Substitutions at the interface between a helical minibinder and a PTS sugar transporter subunit IIA

The surface that this binder covers is a mostly helical face of the target, PTS sugar transporter subunit IIA from Mycoplasmoides fastidiosum. Greasy and aromatic side chains fill much of it, and polar and charged residues lie among and around them. The binder is a minibinder of 93 residues. All structures and outcomes here are computed: a structure prediction model's confidence in the interface stands in for a laboratory measurement, and whether any design really binds is unknown.

Target sequence: MSQQSKLFDPDMLAWSDEIKDWKTAVYKGVDLLVQQNKATPELATAIFATTDKFGPYYVFEPGLALLHAEPNSHSLTAATSTLILKDNVIFADQADKQARIIITMAAPDSNSHIDLIAEFSKVFGDQELKNQILQVQSLTEFKKLVKI

Starting design: NEEEALEKLLEQFLEYIEDGNNDAVVFIFKVLKNIQPVFPSYLEFFKEFYELALEYFEESGDEELKELAEEAEEMEEEVEEEIEEEEEEEEEQ

Predicted starting complex, target first:
């Protein structure tokens, strides 16, 4: 049996058919963390500032985003939230930067930042699992797939 | 510290190479390349990373990895130029 991934927490997991724009997606992803005391609401502002500075670099390939900012005081505890949208949203008006699986990272320091990126890479480096995640049609399906 | 954490990512990359898990190699290459701008103080780390990626991609029998070799070479060259510029600035005091 494979071990459950440390990346996904069912208490910080949501599905939306209604979110159609990337800023709303960022706010929702951060709010999932805020509700569990992993971040403050200002993490969203930090993500927007990092996006203004570097573009939507966190969209690594179509369908998938790992939202993060430079390590900052708005991340209280290392954690991720997972927001799954019905359809891809376009980030920062760049058509090639689209995602529907939106993972938002709280990382108070560079060690936790890099450790979370390493965990993300381990999960999504599994191509079969990644392709299945990108095609999920419900939270029930997602939870079964990542065993949470 | 940041240097220690970055070394863990490099070790993860090398483990994927050792295991022959090319899908994971491609994915972590994309991740590291894309996060490089948020780690501007670690040019030497990224130079080492791109050198290792280039070496692996060129030696691969996989066409996708060979295509990534050009990208790894470009990134290594860009990082090396930036290192040289920093060294020149330090000498001009």
């Amino acid at each position: 049996m494979s071990q459950q991934s440390k990346l996904f927490d069912p208490d910080m997991l949501a599905w939306s058919d209604e979110i159609k724009d990337w800023k709303t997606a960022v706010y929702k992803g951060v709010d999932l963390l805020v509700q569990q005391n992993k971040a403050t609401p200002e993490l969203a502002t930090a993500i927007f500032a990092t996006t203004d500075k570097f573009g939507p670099y966190y969209v690594f390939e179509p369908g998938l985003a790992l939202l993060h900012a430079e390590p900052n005081s708005h991340s209280l505890t290392a954690a991720t939230s997972t927001l799954i949208l019905k359809d891809n949203v376009i980030f920062a008006d760049q058509a090639d930067k689209q995602a529907r699986i939106i993972i938002t990272m709280a990382a108070p320091d560079s060690n936790s930042h890099i450790d979370l990126i390493a965990e993300f890479s381990k999960v999504f480096g599994d191509q079969e699992l990644k392709n299945q995640i990108l095609q999920v049609q419900s939270l029930t399906e997602f939870k079964k797939l990542v065993k949470i | 510290n940041e240097e220690e954490a970055l070394e863990k990512l490099l070790e993860q990359f090398l483990e994927y190479i050792e295991d022959g898990n090319n899908d994971a190699v491609v994915f972590i290459f994309k991740v590291l390349k894309n996060i490089q701008p948020v780690f501007p103080s670690y040019l030497e780390f990224f130079k080492e990373f791109y050198e290792l990626a280039l070496e692996y991609f060129e030696e691969s029998g996989d066409e996708e990895l060979k295509e990534l070799a050009e990208e790894a070479e470009e990134m290594e060259e860009e990082v090396e130029e930036e290192i040289e510029e920093e060294e020149e600035e330090e000498e001009e005091q």

On the target, the nonpolar part of the site includes Phe54, Tyr57, Phe60, Leu64, Ile114, Ile117, Ala118, Phe120 and Phe124. Polar or charged neighbors include Ser110, Asn111, Asp115, Glu61, Lys122, Gln127 and Lys130, with His68 and His113 also within reach. The binder meets this face with its first two helices and the loop that follows them. In the starting design, Ala5, Leu6 and Leu9 on helix 1 lie against the target's Ile114 and Ala118. On helix 2, Phe27 sits among Leu64, Phe120 and Phe124, while Val31 and Asn34 touch Phe60 and Ile35 touches Ile117. Phe39, in the loop, rests on His113 and Ile114. Each trial below changes one or two binder residues in the best design so far.

Trial 1 combines two substitutions on helix 2: phenylalanine 27 to glutamate and proline 37 to glutamate. The pair is predicted to bind far more weakly, so the starting design stays in place. Before the change, Phe27 packs against the target's Leu64, Phe120 and Phe124, and Pro37 against Phe54. Afterward the model cannot place either glutamate reliably. A likely reason is that both substitutions put negative charge where the target offers nonpolar side chains, though the trial cannot divide the loss between them.

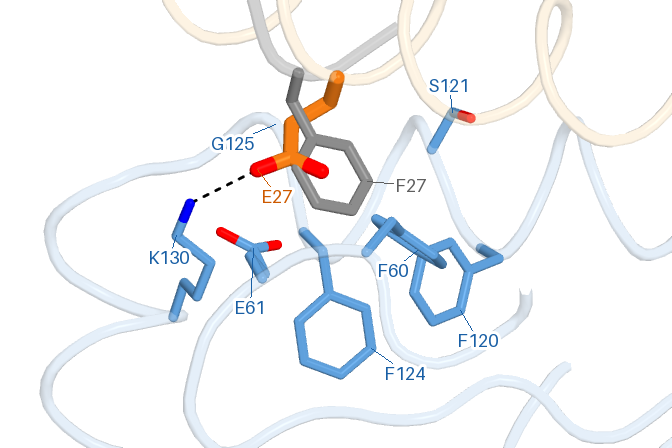
Phenylalanine 27 to glutamate, with the old side chain in gray, the new one in orange and the target's Phe60, Glu61, Phe120, Ser121, Phe124, Gly125 and Lys130 in blue. Each close-up shows one of several predicted models, with close polar atoms joined by dashes; the description keeps to bonds found in a majority of the models.

Trial 2 pairs lysine 8 to phenylalanine, on helix 1, with phenylalanine 27 to tyrosine, on helix 2. The modelled interface deteriorates badly, and the starting design is kept. Lys8 had only a slight contact with the target's Asp115, whereas Phe27 was well packed; neither replacement settles into a dependable position. Tyrosine keeps the aromatic ring but adds a polar hydroxyl, and phenylalanine at position 8 gives up a positive charge near an aspartate. Either change could contribute to the loss.

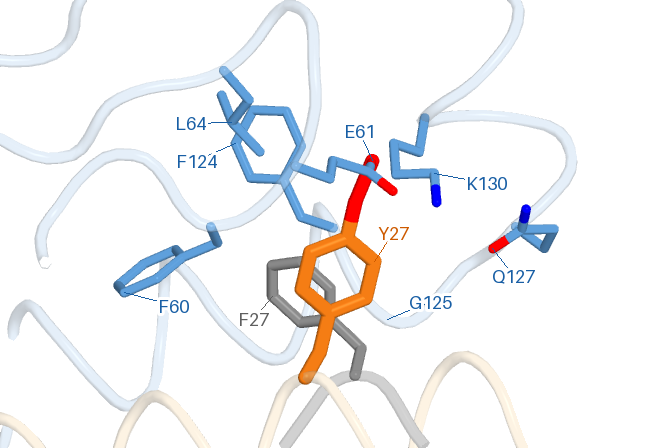
Phenylalanine 27 to tyrosine, near the target's Phe60, Glu61, Leu64, Phe124, Gly125, Gln127 and Lys130.

Trial 3 makes a single substitution on helix 1, glutamate 4 to alanine. It is predicted to be neutral, and the starting design remains the best design so far. Neither the glutamate nor the alanine keeps a steady contact with the target, which fits the small effect. Elsewhere in the model, Lys8 now forms a salt bridge with the target's Asp115 and Leu9 reaches Ile117, but these gains come with no clear improvement overall.

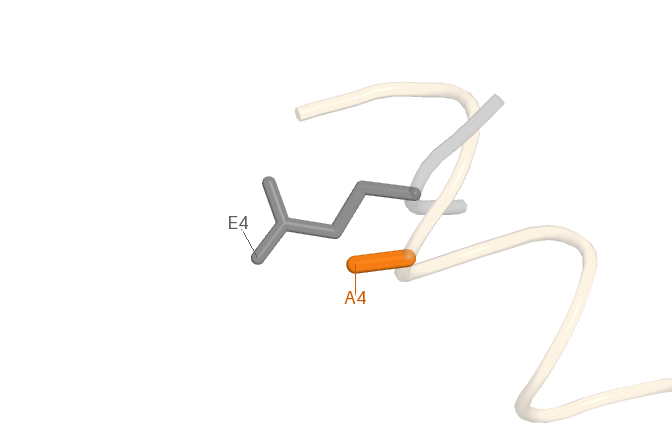
Glutamate 4 to alanine, at a position with no target residue close enough to be drawn.

Trial 4 enlarges a small side chain on helix 1: alanine 5 to isoleucine. The substitution is predicted to be deleterious, so it is not carried forward. Both the old and the new residue pack against the target's Ile114, so the listed contact does not explain the result. One possibility is that the bulkier side chain has too little room here, even though it is nonpolar like its neighbor.

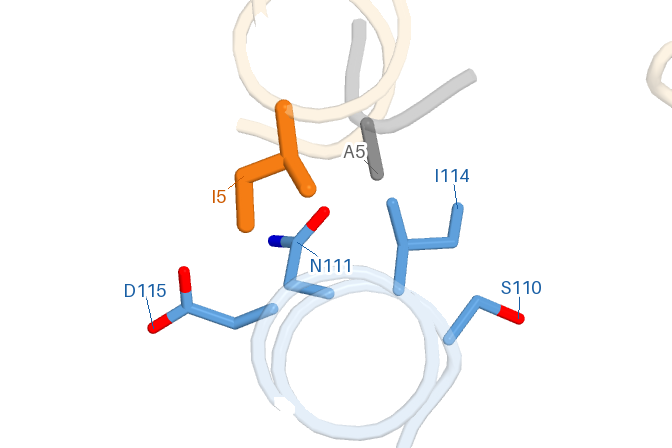
Alanine 5 to isoleucine, near the target's Ser110, Asn111, Ile114 and Asp115.

Trial 5 goes the other way in size, one turn farther along helix 1, with leucine 9 to alanine. This design is predicted to bind more weakly, and the starting design stands. Leu9 packs against the target's Ala118; the shorter alanine has no steady contact with the target at all. The lost nonpolar contact is a plausible cause.

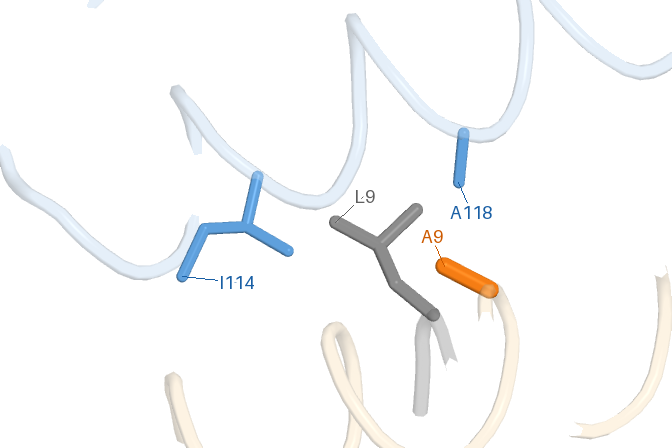
Leucine 9 to alanine, near the target's Ile114 and Ala118.

Trial 6 changes two residues of helix 2 together: aspartate 23 to leucine and phenylalanine 27 to valine. The modelled interface deteriorates, and neither substitution is kept. Asp23 had rested against the target's Gln127, and Phe27 against Leu64, Phe120 and Phe124. The model gives no trustworthy placement for either new side chain. Valine is nonpolar but much smaller than phenylalanine, so it may fill the space among the target's aromatic residues poorly; the part played by leucine 23 cannot be separated out.

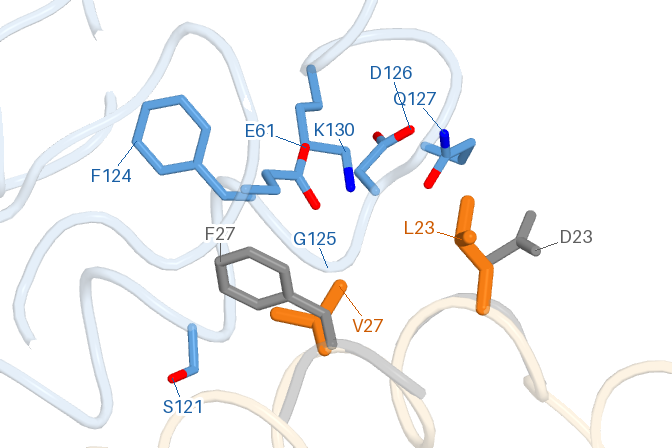
Phenylalanine 27 to valine and aspartate 23 to leucine, laid onto the earlier design's pose, near the target's Glu61, Ser121, Phe124, Gly125, Asp126, Gln127 and Lys130.

Trial 7 trims helix 1 with leucine 6 to alanine. It is predicted to bind more tightly and becomes the best design so far. At first sight this is surprising, because Leu6 packs against the target's Ile114 and Ala6 makes only a marginal contact there. The changes elsewhere are mixed but mostly gains: Lys8 forms a salt bridge with the target's Asp115, Ile35 packs on Phe60, and Phe39 exchanges Ile114 for His68. Perhaps the smaller side chain lets the rest of the interface settle better.

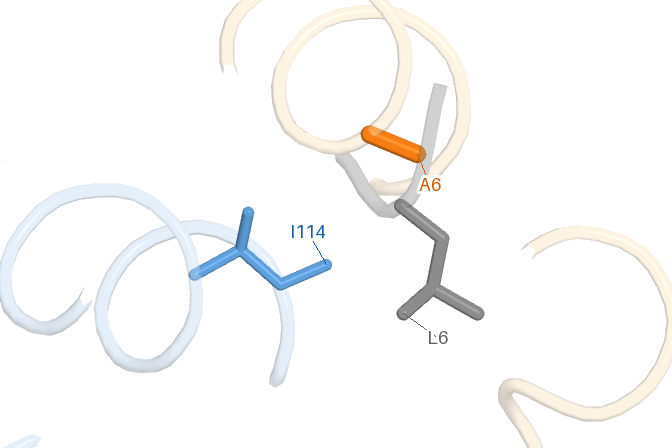
Leucine 6 to alanine, near the target's Ile114.

Trial 8 builds on that design with a large change on helix 2, alanine 24 to arginine. Its predicted binding is about the same, so Ala24 is retained. The alanine touches the target's Gly125. The arginine still does, and it adds contact with Asp126 and a side-chain hydrogen bond to the backbone of Lys122. Gln12 also comes to rest on Lys122, but the salt bridge between Lys8 and Asp115 disappears. That loss may offset the local gain.

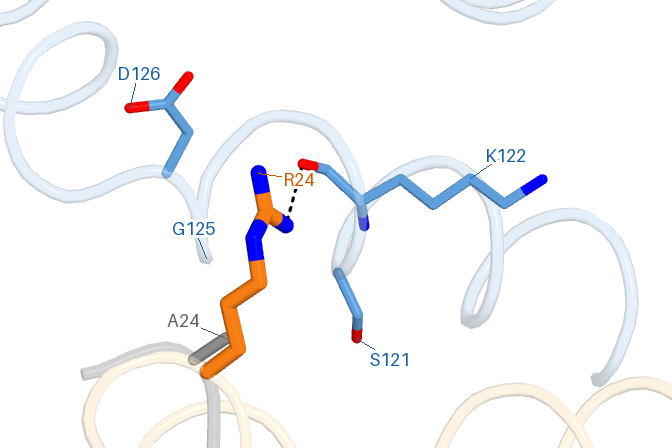
Alanine 24 to arginine, near the target's Ser121, Lys122, Gly125 and Asp126.

Trial 9 joins glutamate 2 to lysine, in the loop before helix 1, with phenylalanine 27 to methionine. The combination is predicted to be deleterious, and the design from trial 7 is kept. Glu2 had packed on the target's Ser110; Lys2 instead makes a hydrogen bond to Asn111 through its own backbone. Phe27 had touched Leu64, Phe120, Ser121, Phe124 and Gly125, while Met27 keeps Phe124 and Gly125 and adds Phe60 and Lys130. Methionine is nonpolar but not aromatic, which may suit this pocket less well, although lysine 2 could share the blame.

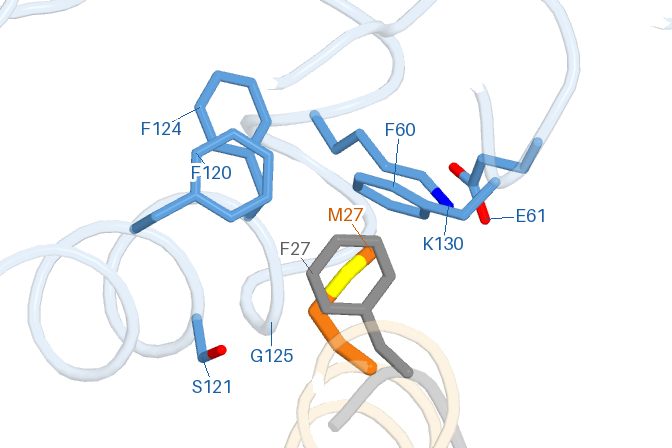
Phenylalanine 27 to methionine, near the target's Phe60, Glu61, Phe120, Ser121, Phe124, Gly125 and Lys130.

Trial 10 replaces one positively charged side chain with another on helix 1: lysine 8 to arginine. The modelled interface improves, and arginine 8 joins the best design so far. Both residues form a salt bridge with the target's Asp115, so the contacts show no difference that accounts for the gain. What they do show is that the favorable pairing of opposite charges is preserved.

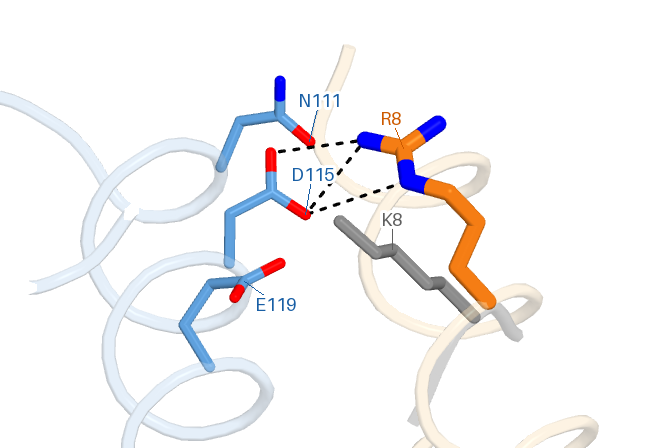
Lysine 8 to arginine, near the target's Asn111, Asp115 and Glu119.

Trial 11 alters both helices, with alanine 5 to asparagine and valine 31 to lysine. The resulting design is predicted to bind far more weakly, and both substitutions are dropped. Ala5 had packed on the target's Asn111 and Ile114 and made a backbone hydrogen bond to Asn111; Val31 had packed on Phe60. Neither asparagine 5 nor lysine 31 can be positioned with confidence. Placing polar and charged groups against nonpolar neighbors is a reasonable explanation, but it does not say which substitution costs more.

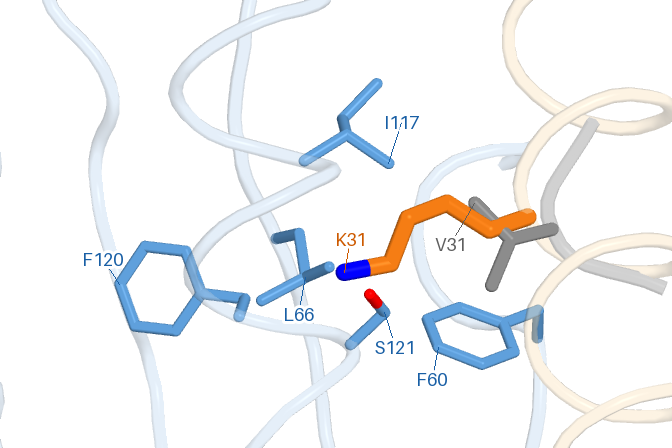
Valine 31 to lysine, near the target's Phe60, Leu66, Ile117, Phe120 and Ser121.

Trial 12 returns to leucine 9 to alanine, now in the improved design. It is again predicted to bind more weakly, and Leu9 stays. In this design Leu9 packs on both Ile114 and Ala118 of the target, and alanine keeps only a faint touch on each. As before, the smaller side chain probably gives up useful nonpolar contact.

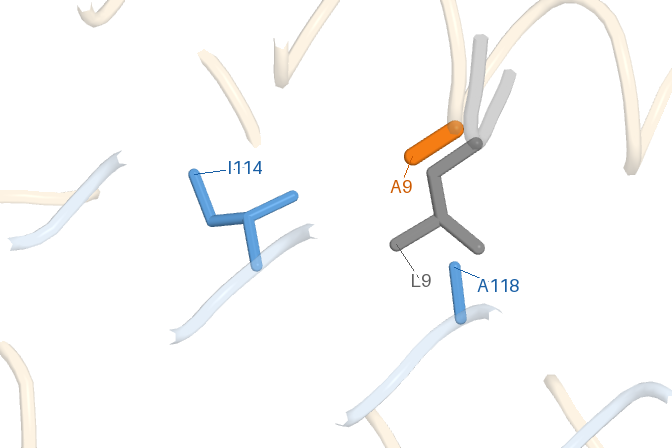
Leucine 9 to alanine in the improved design, near the target's Ile114 and Ala118.

Trial 13 brings alanine 24 to arginine back, this time together with glutamate 2 to methionine. The pair is predicted to be beneficial, and both substitutions are carried forward. Met2 has no steady contact with the target, whereas Glu2 had packed on Ser110. Arg24 again hydrogen-bonds through its side chain to the backbone of Lys122 and packs on Gly125 and Asp126, while Phe27 gives up its contact with Leu64. The arginine's added contacts, including one with an oppositely charged aspartate, may help. Yet arginine 24 alone was neutral in trial 8, where residue 8 was still lysine, so the gain cannot be assigned to either substitution.

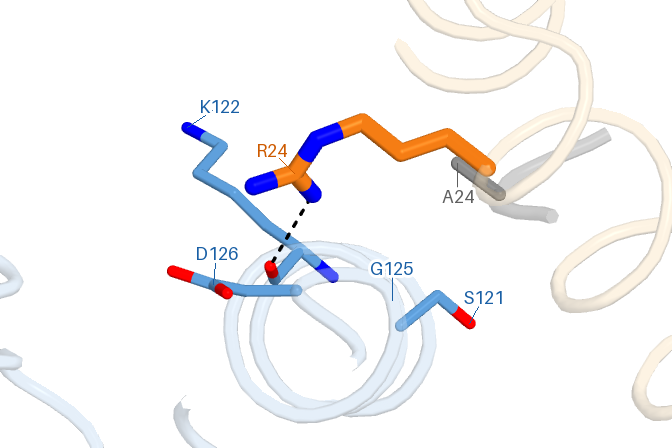
Alanine 24 to arginine, introduced with glutamate 2 to methionine, near the target's Ser121, Lys122, Gly125 and Asp126.

Trial 14 tests the loop after helix 2 with phenylalanine 39 to leucine. The design is predicted to bind more weakly, so the phenylalanine remains. Phe39 packs on the target's His68, Ala69, Glu70 and His113; Leu39 keeps His113, adds Pro71 and loses the other three. Tyr42 also loses its contacts with His113, including a hydrogen bond. Gln12 and Pro37 gain contacts, but not enough to prevent the predicted loss. Leucine's smaller, non-aromatic side chain is probably a poorer match for this part of the surface.

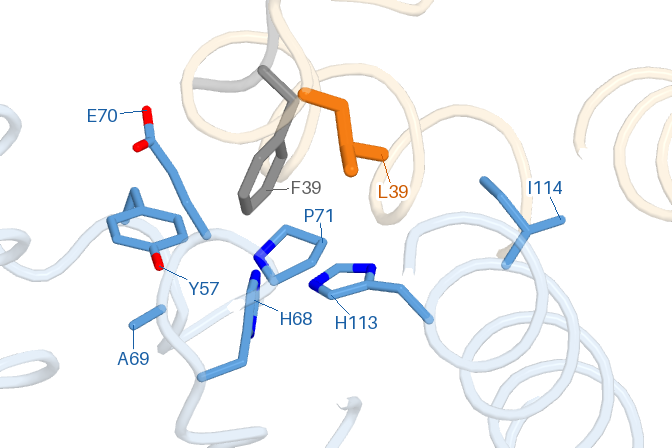
Phenylalanine 39 to leucine, near the target's Tyr57, His68, Ala69, Glu70, Pro71, His113 and Ile114.

Trial 15 combines alanine 6 to proline on helix 1 with leucine 32 to isoleucine on helix 2. The modelled interface deteriorates sharply, and neither substitution is retained. Locally little changes: residue 6 still only grazes the target's Ile114, and residue 32 loses a weak contact with Ile117. Farther away, Ile35 loses Phe60 and Phe39 loses His68 and Ala69, while Leu9, Gln12 and Val31 each gain a contact. These shifts do not fully explain so large a drop. Proline restricts the backbone and may disturb the helix, but isoleucine 32 came with it.

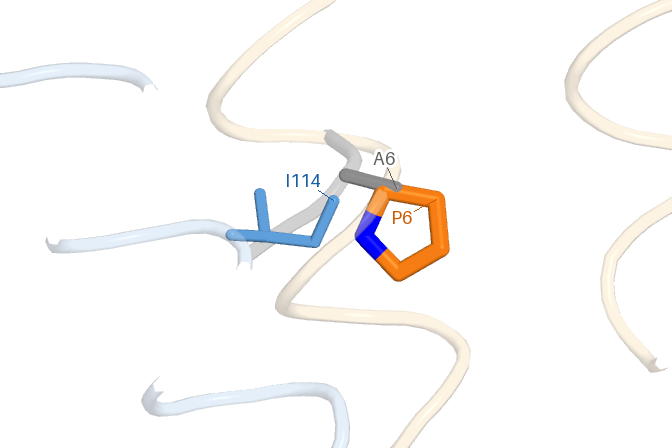
Alanine 6 to proline, near the target's Ile114.

Trial 16 makes two substitutions near the end of helix 2: asparagine 34 to glutamine and valine 38 to alanine. Together they are predicted to be neutral, and the design from trial 13 is kept. Asn34 packs on the target's Phe60. Gln34 does too, and its longer side chain also packs on Tyr57 and hydrogen-bonds to the backbone of Tyr57 and Val59. Ala38 holds on to Phe54 and Tyr57, just as Val38 did. Against this, Lys30 loses its packing on Phe60 and its salt bridge with Glu61, which may cancel the gain.

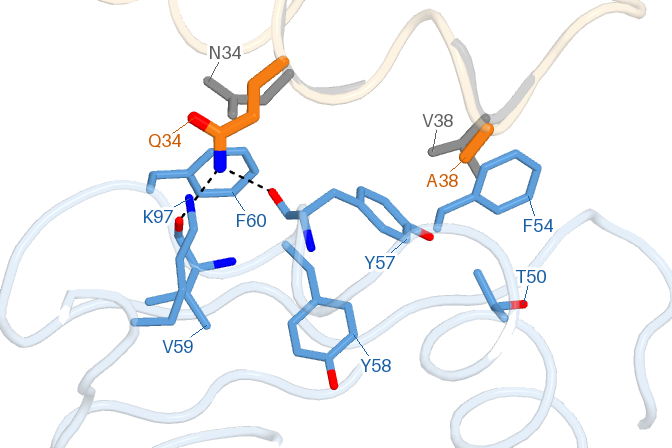
Asparagine 34 to glutamine and valine 38 to alanine, near the target's Thr50, Phe54, Tyr57, Tyr58, Val59, Phe60 and Lys97.

Trial 17 tries leucine 9 to alanine once more, in the design that now carries arginine 24 and methionine 2. Here the predicted change is negligible, and Leu9 is retained. The local contacts weaken as they did in trial 12, from firm packing on the target's Ile114 and Ala118 to slight touches, and Gln12 loses its side-chain hydrogen bond to the backbone of Ala118. The contacts do not show why the same substitution costs less in this setting.

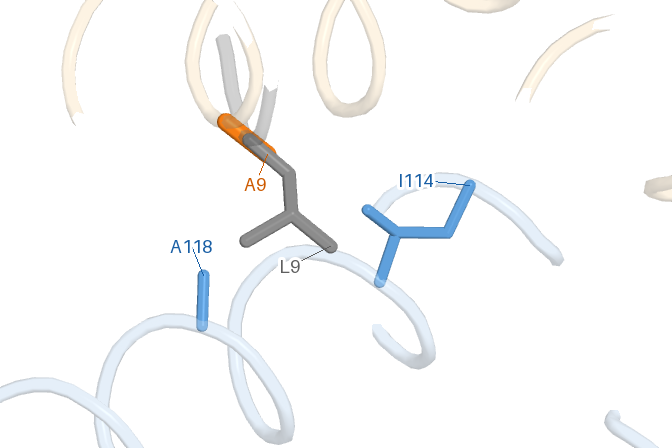
Leucine 9 to alanine in the design carrying arginine 24, near the target's Ile114 and Ala118.

Trial 18 changes valine 31 to glutamate, alone, on helix 2. It is predicted to be strongly deleterious, and the valine stays. Val31 packs on the target's Phe60, but the model finds no reliable place for the glutamate. A charged side chain facing an aromatic one is the probable problem. Since this substitution stands by itself, the predicted loss belongs to position 31.

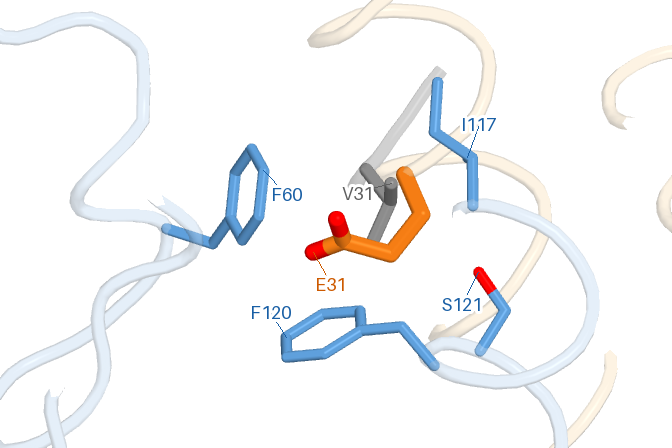
Valine 31 to glutamate, laid onto the earlier design's pose, near the target's Phe60, Ile117, Phe120 and Ser121.

The best design overall is therefore the one from trial 13. It differs from the start by methionine 2, alanine 6, arginine 8 and arginine 24, and it is predicted to bind far more tightly than the starting design.

Final design: NMEEAAERLLEQFLEYIEDGNNDRVVFIFKVLKNIQPVFPSYLEFFKEFYELALEYFEESGDEELKELAEEAEEMEEEVEEEIEEEEEEEEEQ

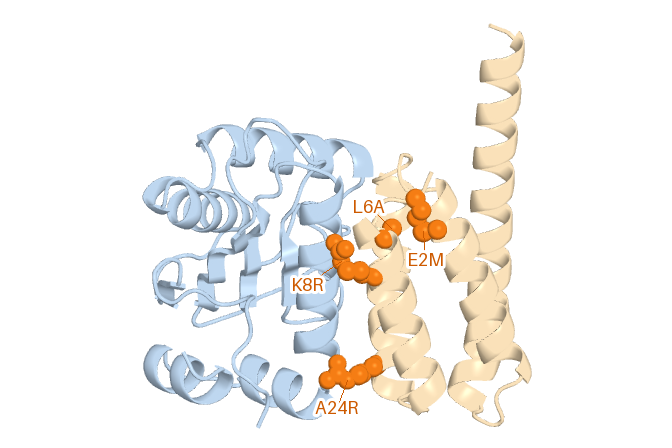
The whole final complex, with the target in pale blue, the binder in pale orange and the side chains that differ from the start as orange spheres.

Taken together, the predictions favor a binder whose second helix presents nonpolar side chains to the target's aromatic patch. Position 27 appears to want phenylalanine, which packs on Phe120 and Phe124: glutamate, tyrosine, valine and methionine all came out worse, though each was tested beside another substitution. Position 31 wants a small nonpolar residue such as valine against Phe60. Glutamate alone was strongly unfavorable there, and lysine was too, in a pair. In the following loop, position 39 favors phenylalanine over leucine, beside His68 and His113.

Helix 1 asks for closer attention to size. Alanine suits position 5, where isoleucine was worse, and position 6, where removing leucine's bulk helped; proline at position 6 is best avoided, with the caution that it was tested only in a pair. Leucine is the safer choice at position 9, although its advantage over alanine vanished in the last design tested. Position 8 favors a positive charge facing Asp115, with arginine predicted to be better than lysine.

At the edge of the site, arginine 24 can reach Lys122, Gly125 and Asp126, but it was neutral alone and part of a gain only alongside methionine 2, so its own value remains uncertain. Position 4 tolerates alanine, and positions 34 and 38 tolerate glutamine and alanine together. Above all, the predictions advise against placing charge opposite the target's aromatic patch, and against assuming that a larger side chain will always make a better contact.